# Mutating a minibinder against a formylmethanofuran dehydrogenase subunit E domain

The surface covered by the binder is an exposed β-strand, the loop that follows it, and helices on either side, which mix small nonpolar side chains with charged ones. It belongs to a formylmethanofuran dehydrogenase subunit E domain-containing protein from Planctomycetota.

Target sequence: MTASLGFLSVRRHPEHGYFGGYLITNHVARPLEFHCTMPVRPSRAQMLLYGPTIDAFVCGEQIAKALVGKAKVKPTVVLTDCPAVLALSSVCTANSAHLQFEPGGETSNFHIPQGSPGELLSLRIEPWHLSILAAQPELETPLTACLSQLGSNFDLTEPFQRVVDALLEAHPIAKAA

Starting minibinder, 63 residues: MKRFYLAPDILRKQVEKNGLTNQVFTARFDFETGEITLAPDEETEENLRLVARSERLFEEAEQ

All structures and binding changes described here come from computation, and none has been checked by experiment.

In the starting design, binder Phe25, Ala27 and Phe29 form backbone hydrogen bonds with target Met38, Cys36 and Phe34, respectively. The binder loop before this first strand lies near target Arg41 and Gln62, while the binder's first helix reaches target Met38, Pro39, Ala170 and Ile173. Each variant is made from the best design so far, called the template, and compared with it.

## N22G

N22G is predicted to impair binding. Binder Asn22, in the loop before the first strand, rests against target Pro42 and Ser43 and makes backbone hydrogen bonds with Arg41 and Gln62. The variant has no reliable placement on the target. Glycine removes the side chain and adds flexibility, which may unsettle those bonds.

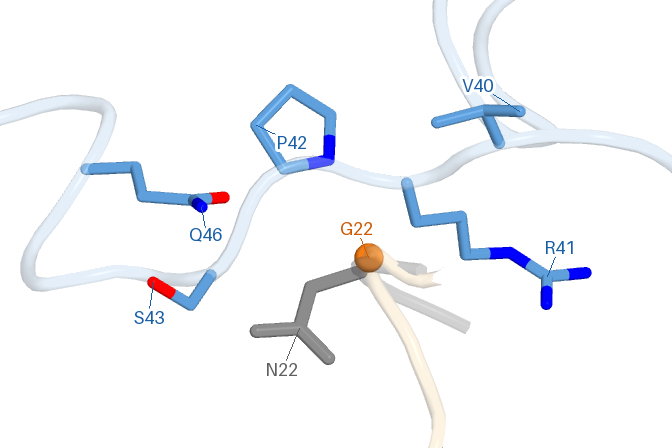
N22G near target Arg41, Pro42 and Ser43, with the old side chain in gray, the new residue in orange and the target's residues in blue. Only one of the repeated predictions is pictured each time, with dashes for its possible hydrogen bonds; some don't hold up in repeat predictions, and the text doesn't count them.

## I36A

Predicted binding is essentially unchanged by I36A. Binder Ile36, in the second strand, only grazes target Glu169 and Ala170, so trimming it probably sacrifices little, although the variant's binding geometry is uncertain. The template keeps isoleucine.

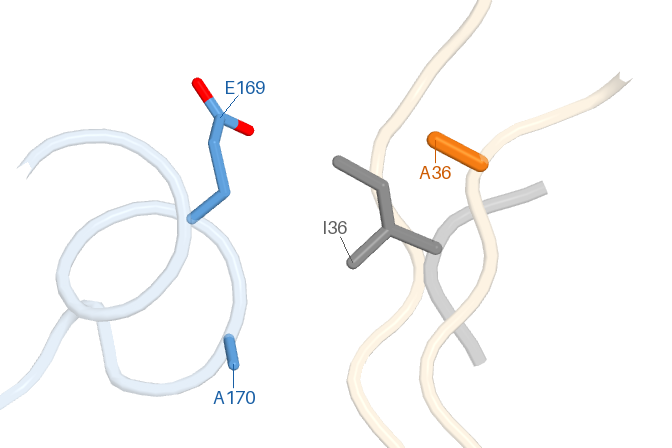
I36A superimposed on the template's pose, beside target Glu169 and Ala170.

## F25Y

The F25Y variant is predicted to bind more weakly. Binder Phe25 engages target Met38 through both backbone and ring. Tyrosine adds a hydroxyl that may be costly to bury beside methionine, but no dependable structure of this complex emerges to confirm it.

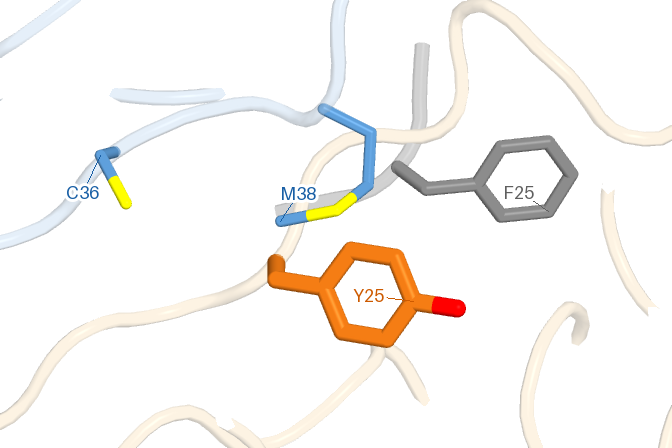
F25Y overlaid on the template's pose, with target Cys36 and Met38.

## F25M

F25M is computed to be unfavorable. A flexible chain replaces the ring against target Met38, and its contacts remain unresolved. Together with the tyrosine result, this suggests that the site prefers a flat, wholly nonpolar side chain. Binder Phe25 stays.

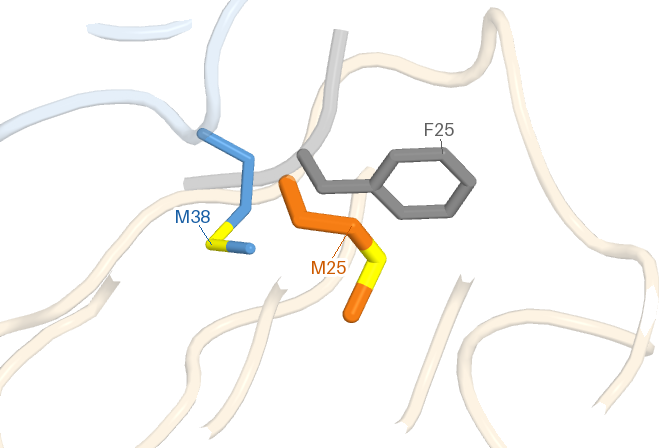
F25M next to target Met38.

## T26W

T26W is predicted to destabilize the complex. Binder Thr26 points from the first strand toward target Ala66 and Lys70, on a neighboring helix. The variant cannot be placed with confidence; an indole may simply be too large for the space between strand and helix.

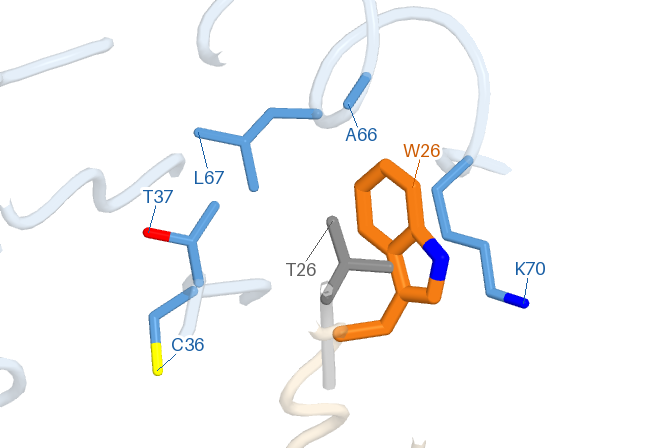
T26W among target Thr37, Ala66, Leu67 and Lys70.

## T26E

With T26E, the design is less likely to bind, by the model. Glutamate could in principle pair with target Lys70, but no trustworthy pose supports that. A charge beside target Ala66 may be poorly tolerated, and both replacements give up threonine's compact, strand-favoring shape. Threonine is retained.

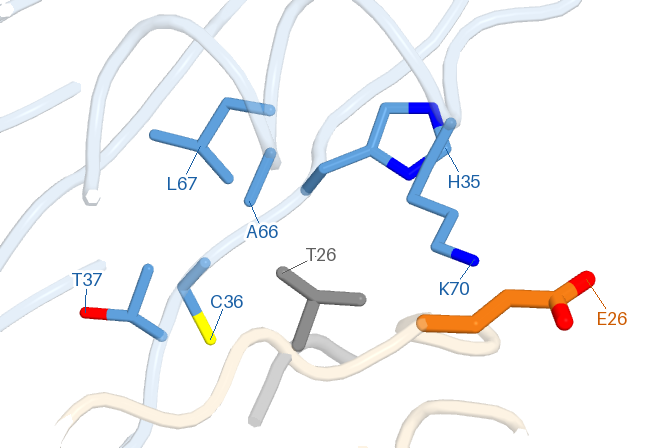
T26E laid onto the template's pose, near target Thr37, Ala66, Leu67 and Lys70.

## Q23L

Q23L is predicted to impair binding. Binder Gln23, a loop residue, only brushes target Val40 and Gln62, and the leucine variant has no well-defined pose. Such light contacts do not explain the loss.

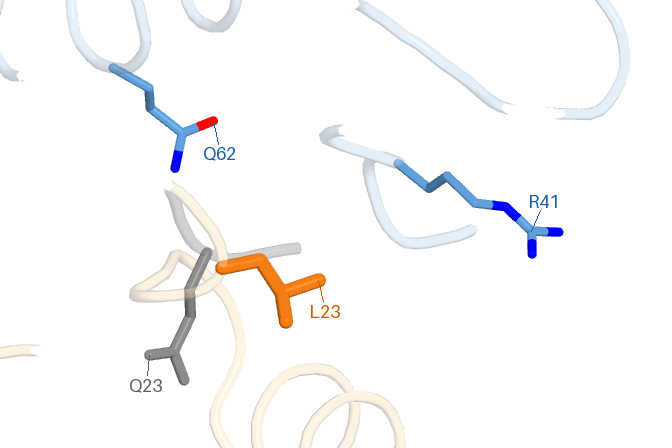
Q23L with target Arg41 and Gln62.

## L38K

The binder carrying L38K is predicted to bind more weakly. Its Leu38 extends from the second strand to target Cys36. Where lysine would lie is uncertain, but bringing a charge into this nonpolar contact probably means shedding water without compensation.

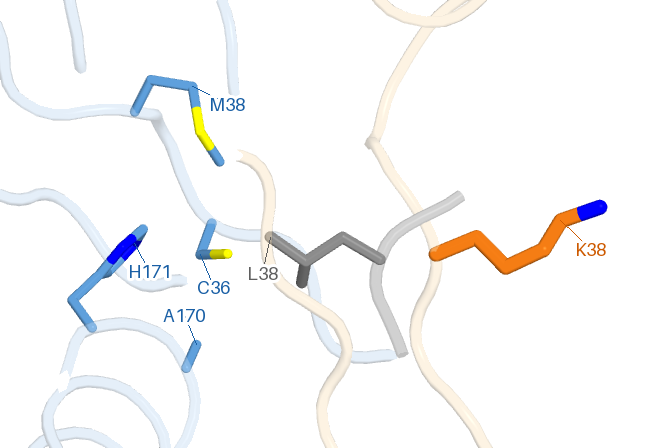
L38K superimposed on the template's pose, with target Cys36, Met38, Ala170 and His171.

## V24Q

V24Q is computed to be unfavorable. Binder Val24 nestles from its loop among target Thr37, Val40, Gln62, Ile63 and Ala66. Glutamine is longer and polar, and plausibly fits this largely nonpolar hollow poorly, though its contacts cannot be assigned.

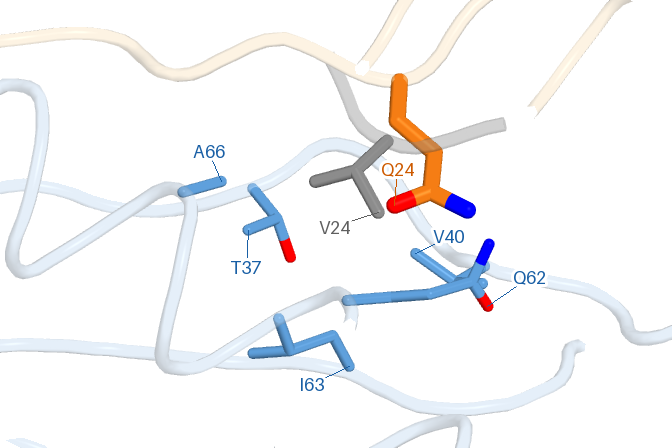
V24Q amid target Thr37, Val40, Gln62, Ile63 and Ala66.

## F31Y

F31Y is predicted to destabilize the complex. Binder Phe31, just past the first strand, lies against target Glu33. A hydroxyl might seem compatible with that neighbor, yet the variant finds no convincing pose, and the contacts leave the penalty unexplained.

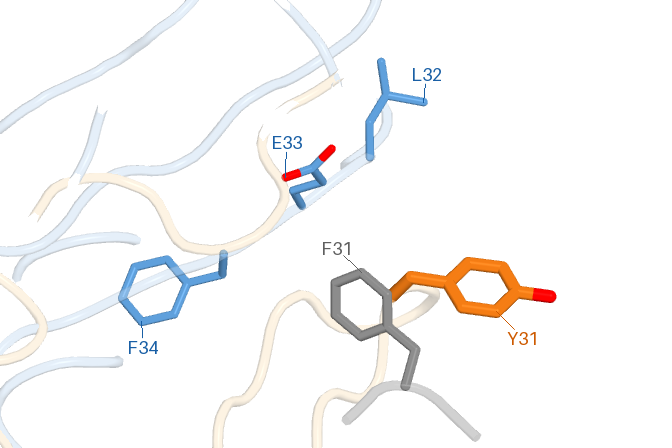
F31Y overlaid on the template's pose, beside target Leu32, Glu33 and Phe34.

## L38E

By the model, L38E makes the design less likely to bind. A carboxylate replaces the leucine touching target Cys36, and the resulting arrangement is uncertain. Since both charges fare poorly here, loss of nonpolar packing is a likelier cause than the sign of the charge. The starting design is still the template.

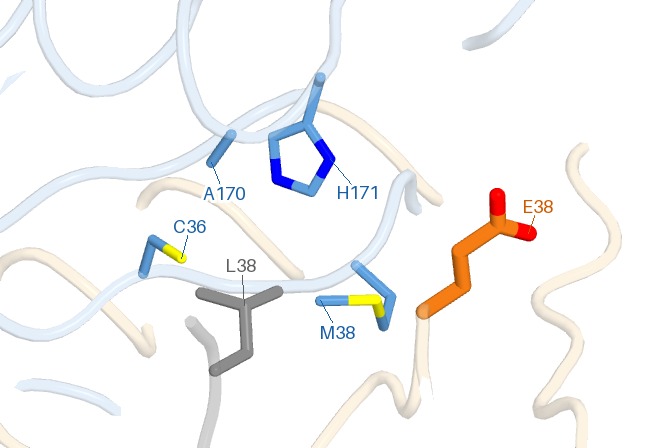
L38E laid onto the template's pose, near target Cys36, Met38, Ala170 and His171.

## F29W

F29W is computed to be roughly neutral. Binder Trp29 keeps phenylalanine's backbone hydrogen bond and packing with target Phe34, and also reaches target Ala166. Elsewhere, binder Asn22 loses contact with target Ser43. There appears to be room for the larger ring but no net benefit, and it is not adopted.

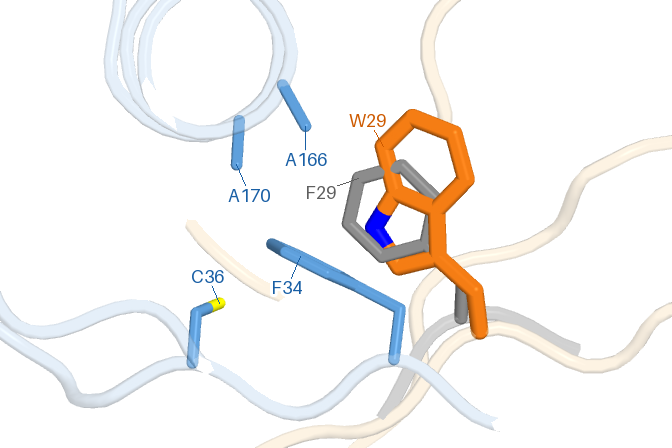
F29W with target Phe34, Cys36, Ala166 and Ala170.

## L11M

L11M is predicted to improve binding. Binder residue 11, in the first helix, presses against target Met38 both before and after the mutation. With no new partner to account for the gain, one possibility is that unbranched methionine molds itself better to the same neighbor. This variant becomes the template.

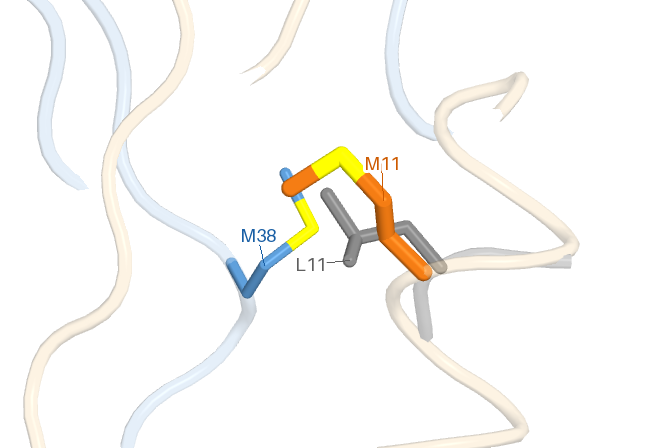
L11M beside target Met38.

## D41E

The D41E variant is predicted to bind much more tightly. Binder Asp41, in the loop after the second strand, forms a salt bridge with target Lys70 in the starting design but merely rests against it in the template. Glu41 lightly touches target Gln62, Lys65, Ala66 and Lys70. Meanwhile, binder Phe4 gains contacts with target Phe34, Ala166 and Glu169, and binder Thr26 parts from target Lys70.

The glutamate's faint contacts hardly explain so large a gain. Its longer reach toward the lysine-bearing helix may let the binder settle differently, engaging its own first helix more fully. The template is now L11M+D41E.

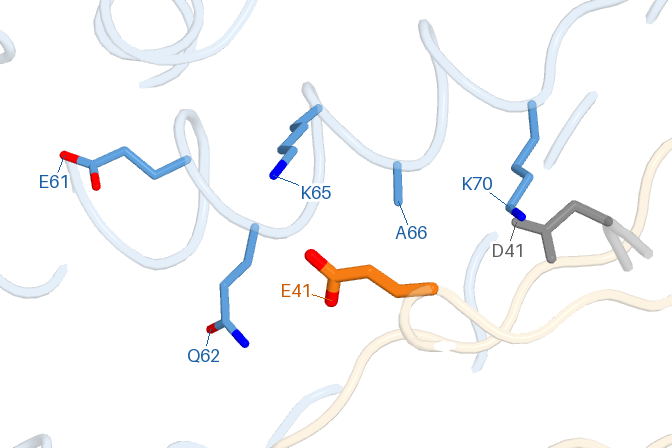
D41E with the old binder laid onto the new pose, near target Gln62, Lys65, Ala66 and Lys70.

## M11W

M11W is computed to be strongly unfavorable. Binder Met11 lies against target Met38, whereas the tryptophan variant has no credible placement. A site that accepts leucine and prefers methionine probably lacks room for a rigid double ring. Methionine stays.

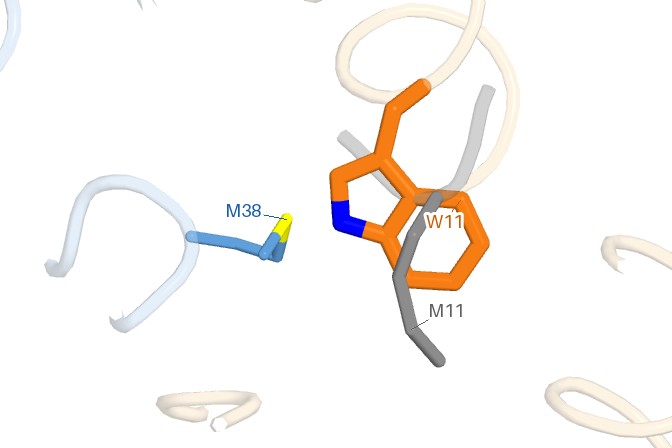
M11W superimposed on the template's pose, next to target Met38.

## D9Q

D9Q is predicted to stabilize the complex. Binder Asp9, in the first helix, has no persistent partner, while Gln9 hydrogen-bonds to the backbone of target Glu169 and leans on Pro172. Nearby packing rearranges: binder Met1 meets target Phe34, binder Phe4 trades target Ala166 and Glu169 for Cys36, and binder Tyr5 trades target Pro172 for Ala166.

An amide can donate a hydrogen bond that a carboxylate cannot, and removing a negative charge near target Glu169 may also help. The template becomes D9Q+L11M+D41E.

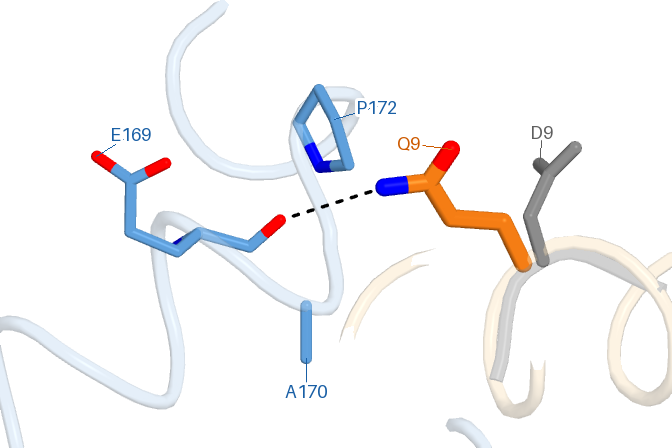
D9Q with target Glu169, Ala170 and Pro172.

## Y5F

Y5F leaves predicted binding about the same. Either ring at this first-helix position covers target Ala166, Glu169 and Ala170, so the hydroxyl seems dispensable.

Changes elsewhere may offset one another. Binder Arg28 gains a salt bridge with target Glu33 but comes up against the like-charged Lys72, and binder Asp30 is no longer close to target Glu33. Binder Met1 leaves target Phe34, and binder Gln9 loses its hydrogen bond. The template keeps tyrosine.

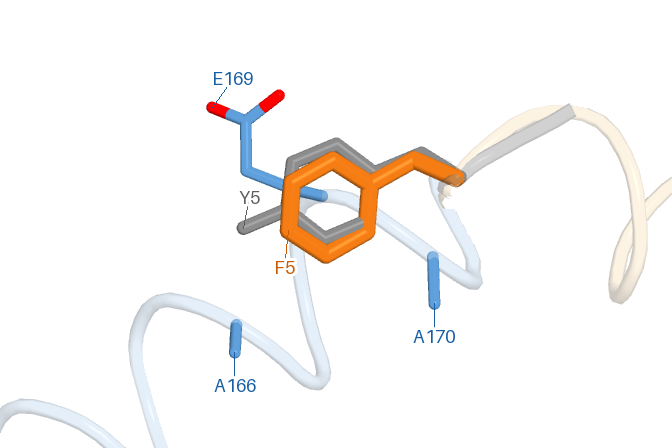
Y5F against target Ala166, Glu169 and Ala170.

## R12Y

R12Y is predicted to impair binding severely. From the first helix, binder Arg12 contacts both target Pro39 and Ile173; tyrosine only skims Pro39 and Arg41. The binder shifts, separating its Met1 from target Phe34 and its Thr21 from its packing against target Arg41. The template's salt bridge between binder Glu41 and target Lys65 also breaks. Arginine's long, pliable chain seems to span a gap that a stiff ring cannot, and it is retained.

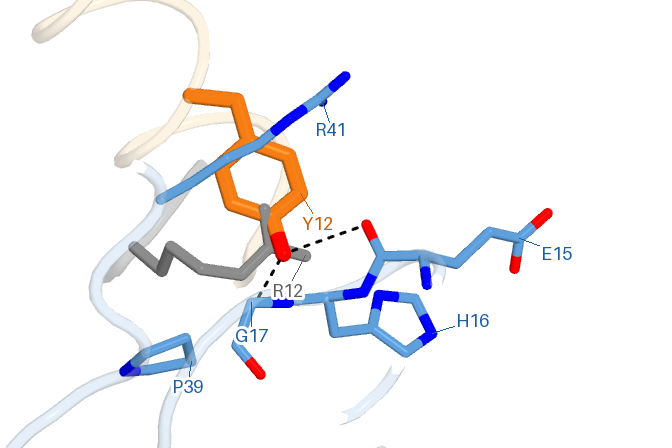
R12Y with the old binder laid onto the new pose, near target His16, Pro39 and Arg41.

## Q9V

With Q9V, the design is far less likely to bind, by the model. Valine cannot make glutamine's side-chain hydrogen bond to target Glu169 and scarcely reaches Ala170 and Pro172. Binder Met1, Phe4 and Tyr5 lose contact with target Phe34, Cys36 and Ala166, respectively, although Phe4 picks up Ala166. Binder Arg28 also approaches the like-charged target Lys72.

Because Y5F loses the same hydrogen bond without a net penalty, that bond is probably only part of the explanation. Short, β-branched valine may also suit the helix poorly. Glutamine stays.

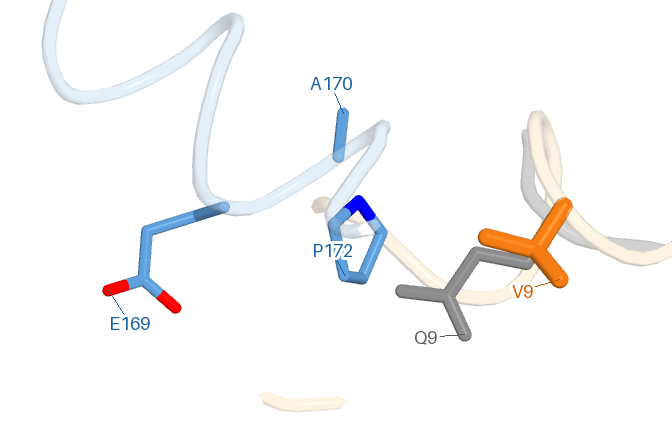
Q9V beside target Glu169, Ala170 and Pro172.

## The resulting design

The best design overall is D9Q+L11M+D41E, which is predicted to bind much more tightly than the starting design and has a confidently modelled interface.

Final sequence: MKRFYLAPQIMRKQVEKNGLTNQVFTARFDFETGEITLAPEEETEENLRLVARSERLFEEAEQ

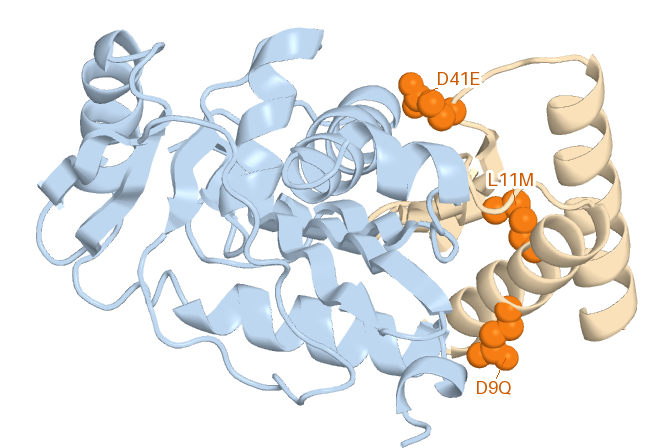
The whole final complex, with the target in pale blue, the binder in pale orange and the side chains that differ from the start as orange spheres.

## What this target wants from a binder

The predictions favor a strand paired along target Phe34, Cys36 and Met38, supported by closely fitted side chains. On the binder, these are a small nonpolar Val24, a compact Thr26, an aliphatic Leu38 and unsubstituted rings at Phe25 and Phe31, with Asn22 preferred to glycine in the preceding loop. Binder positions 5 and 29 each tolerate the other aromatic residue tried, and position 36 tolerates alanine.

In the binder's first helix, they favor flexible side chains with reach: Met11 against target Met38, Arg12 across target Pro39 and Ile173, and Gln9 as a neutral hydrogen-bond donor to the backbone of target Glu169. Facing the target's lysines, they favor a long acidic side chain at position 41; in the final model, binder Glu41 pairs with target Lys65 and binder Glu43 with target Lys70.

The predictions argue against bulky rings at binder positions 11, 12 and 26, either charge at 38, and glutamate at 26. They also disfavor glutamine at 24, hydroxyl-bearing rings at 25 and 31, methionine at 25, leucine at 23 and valine at 9.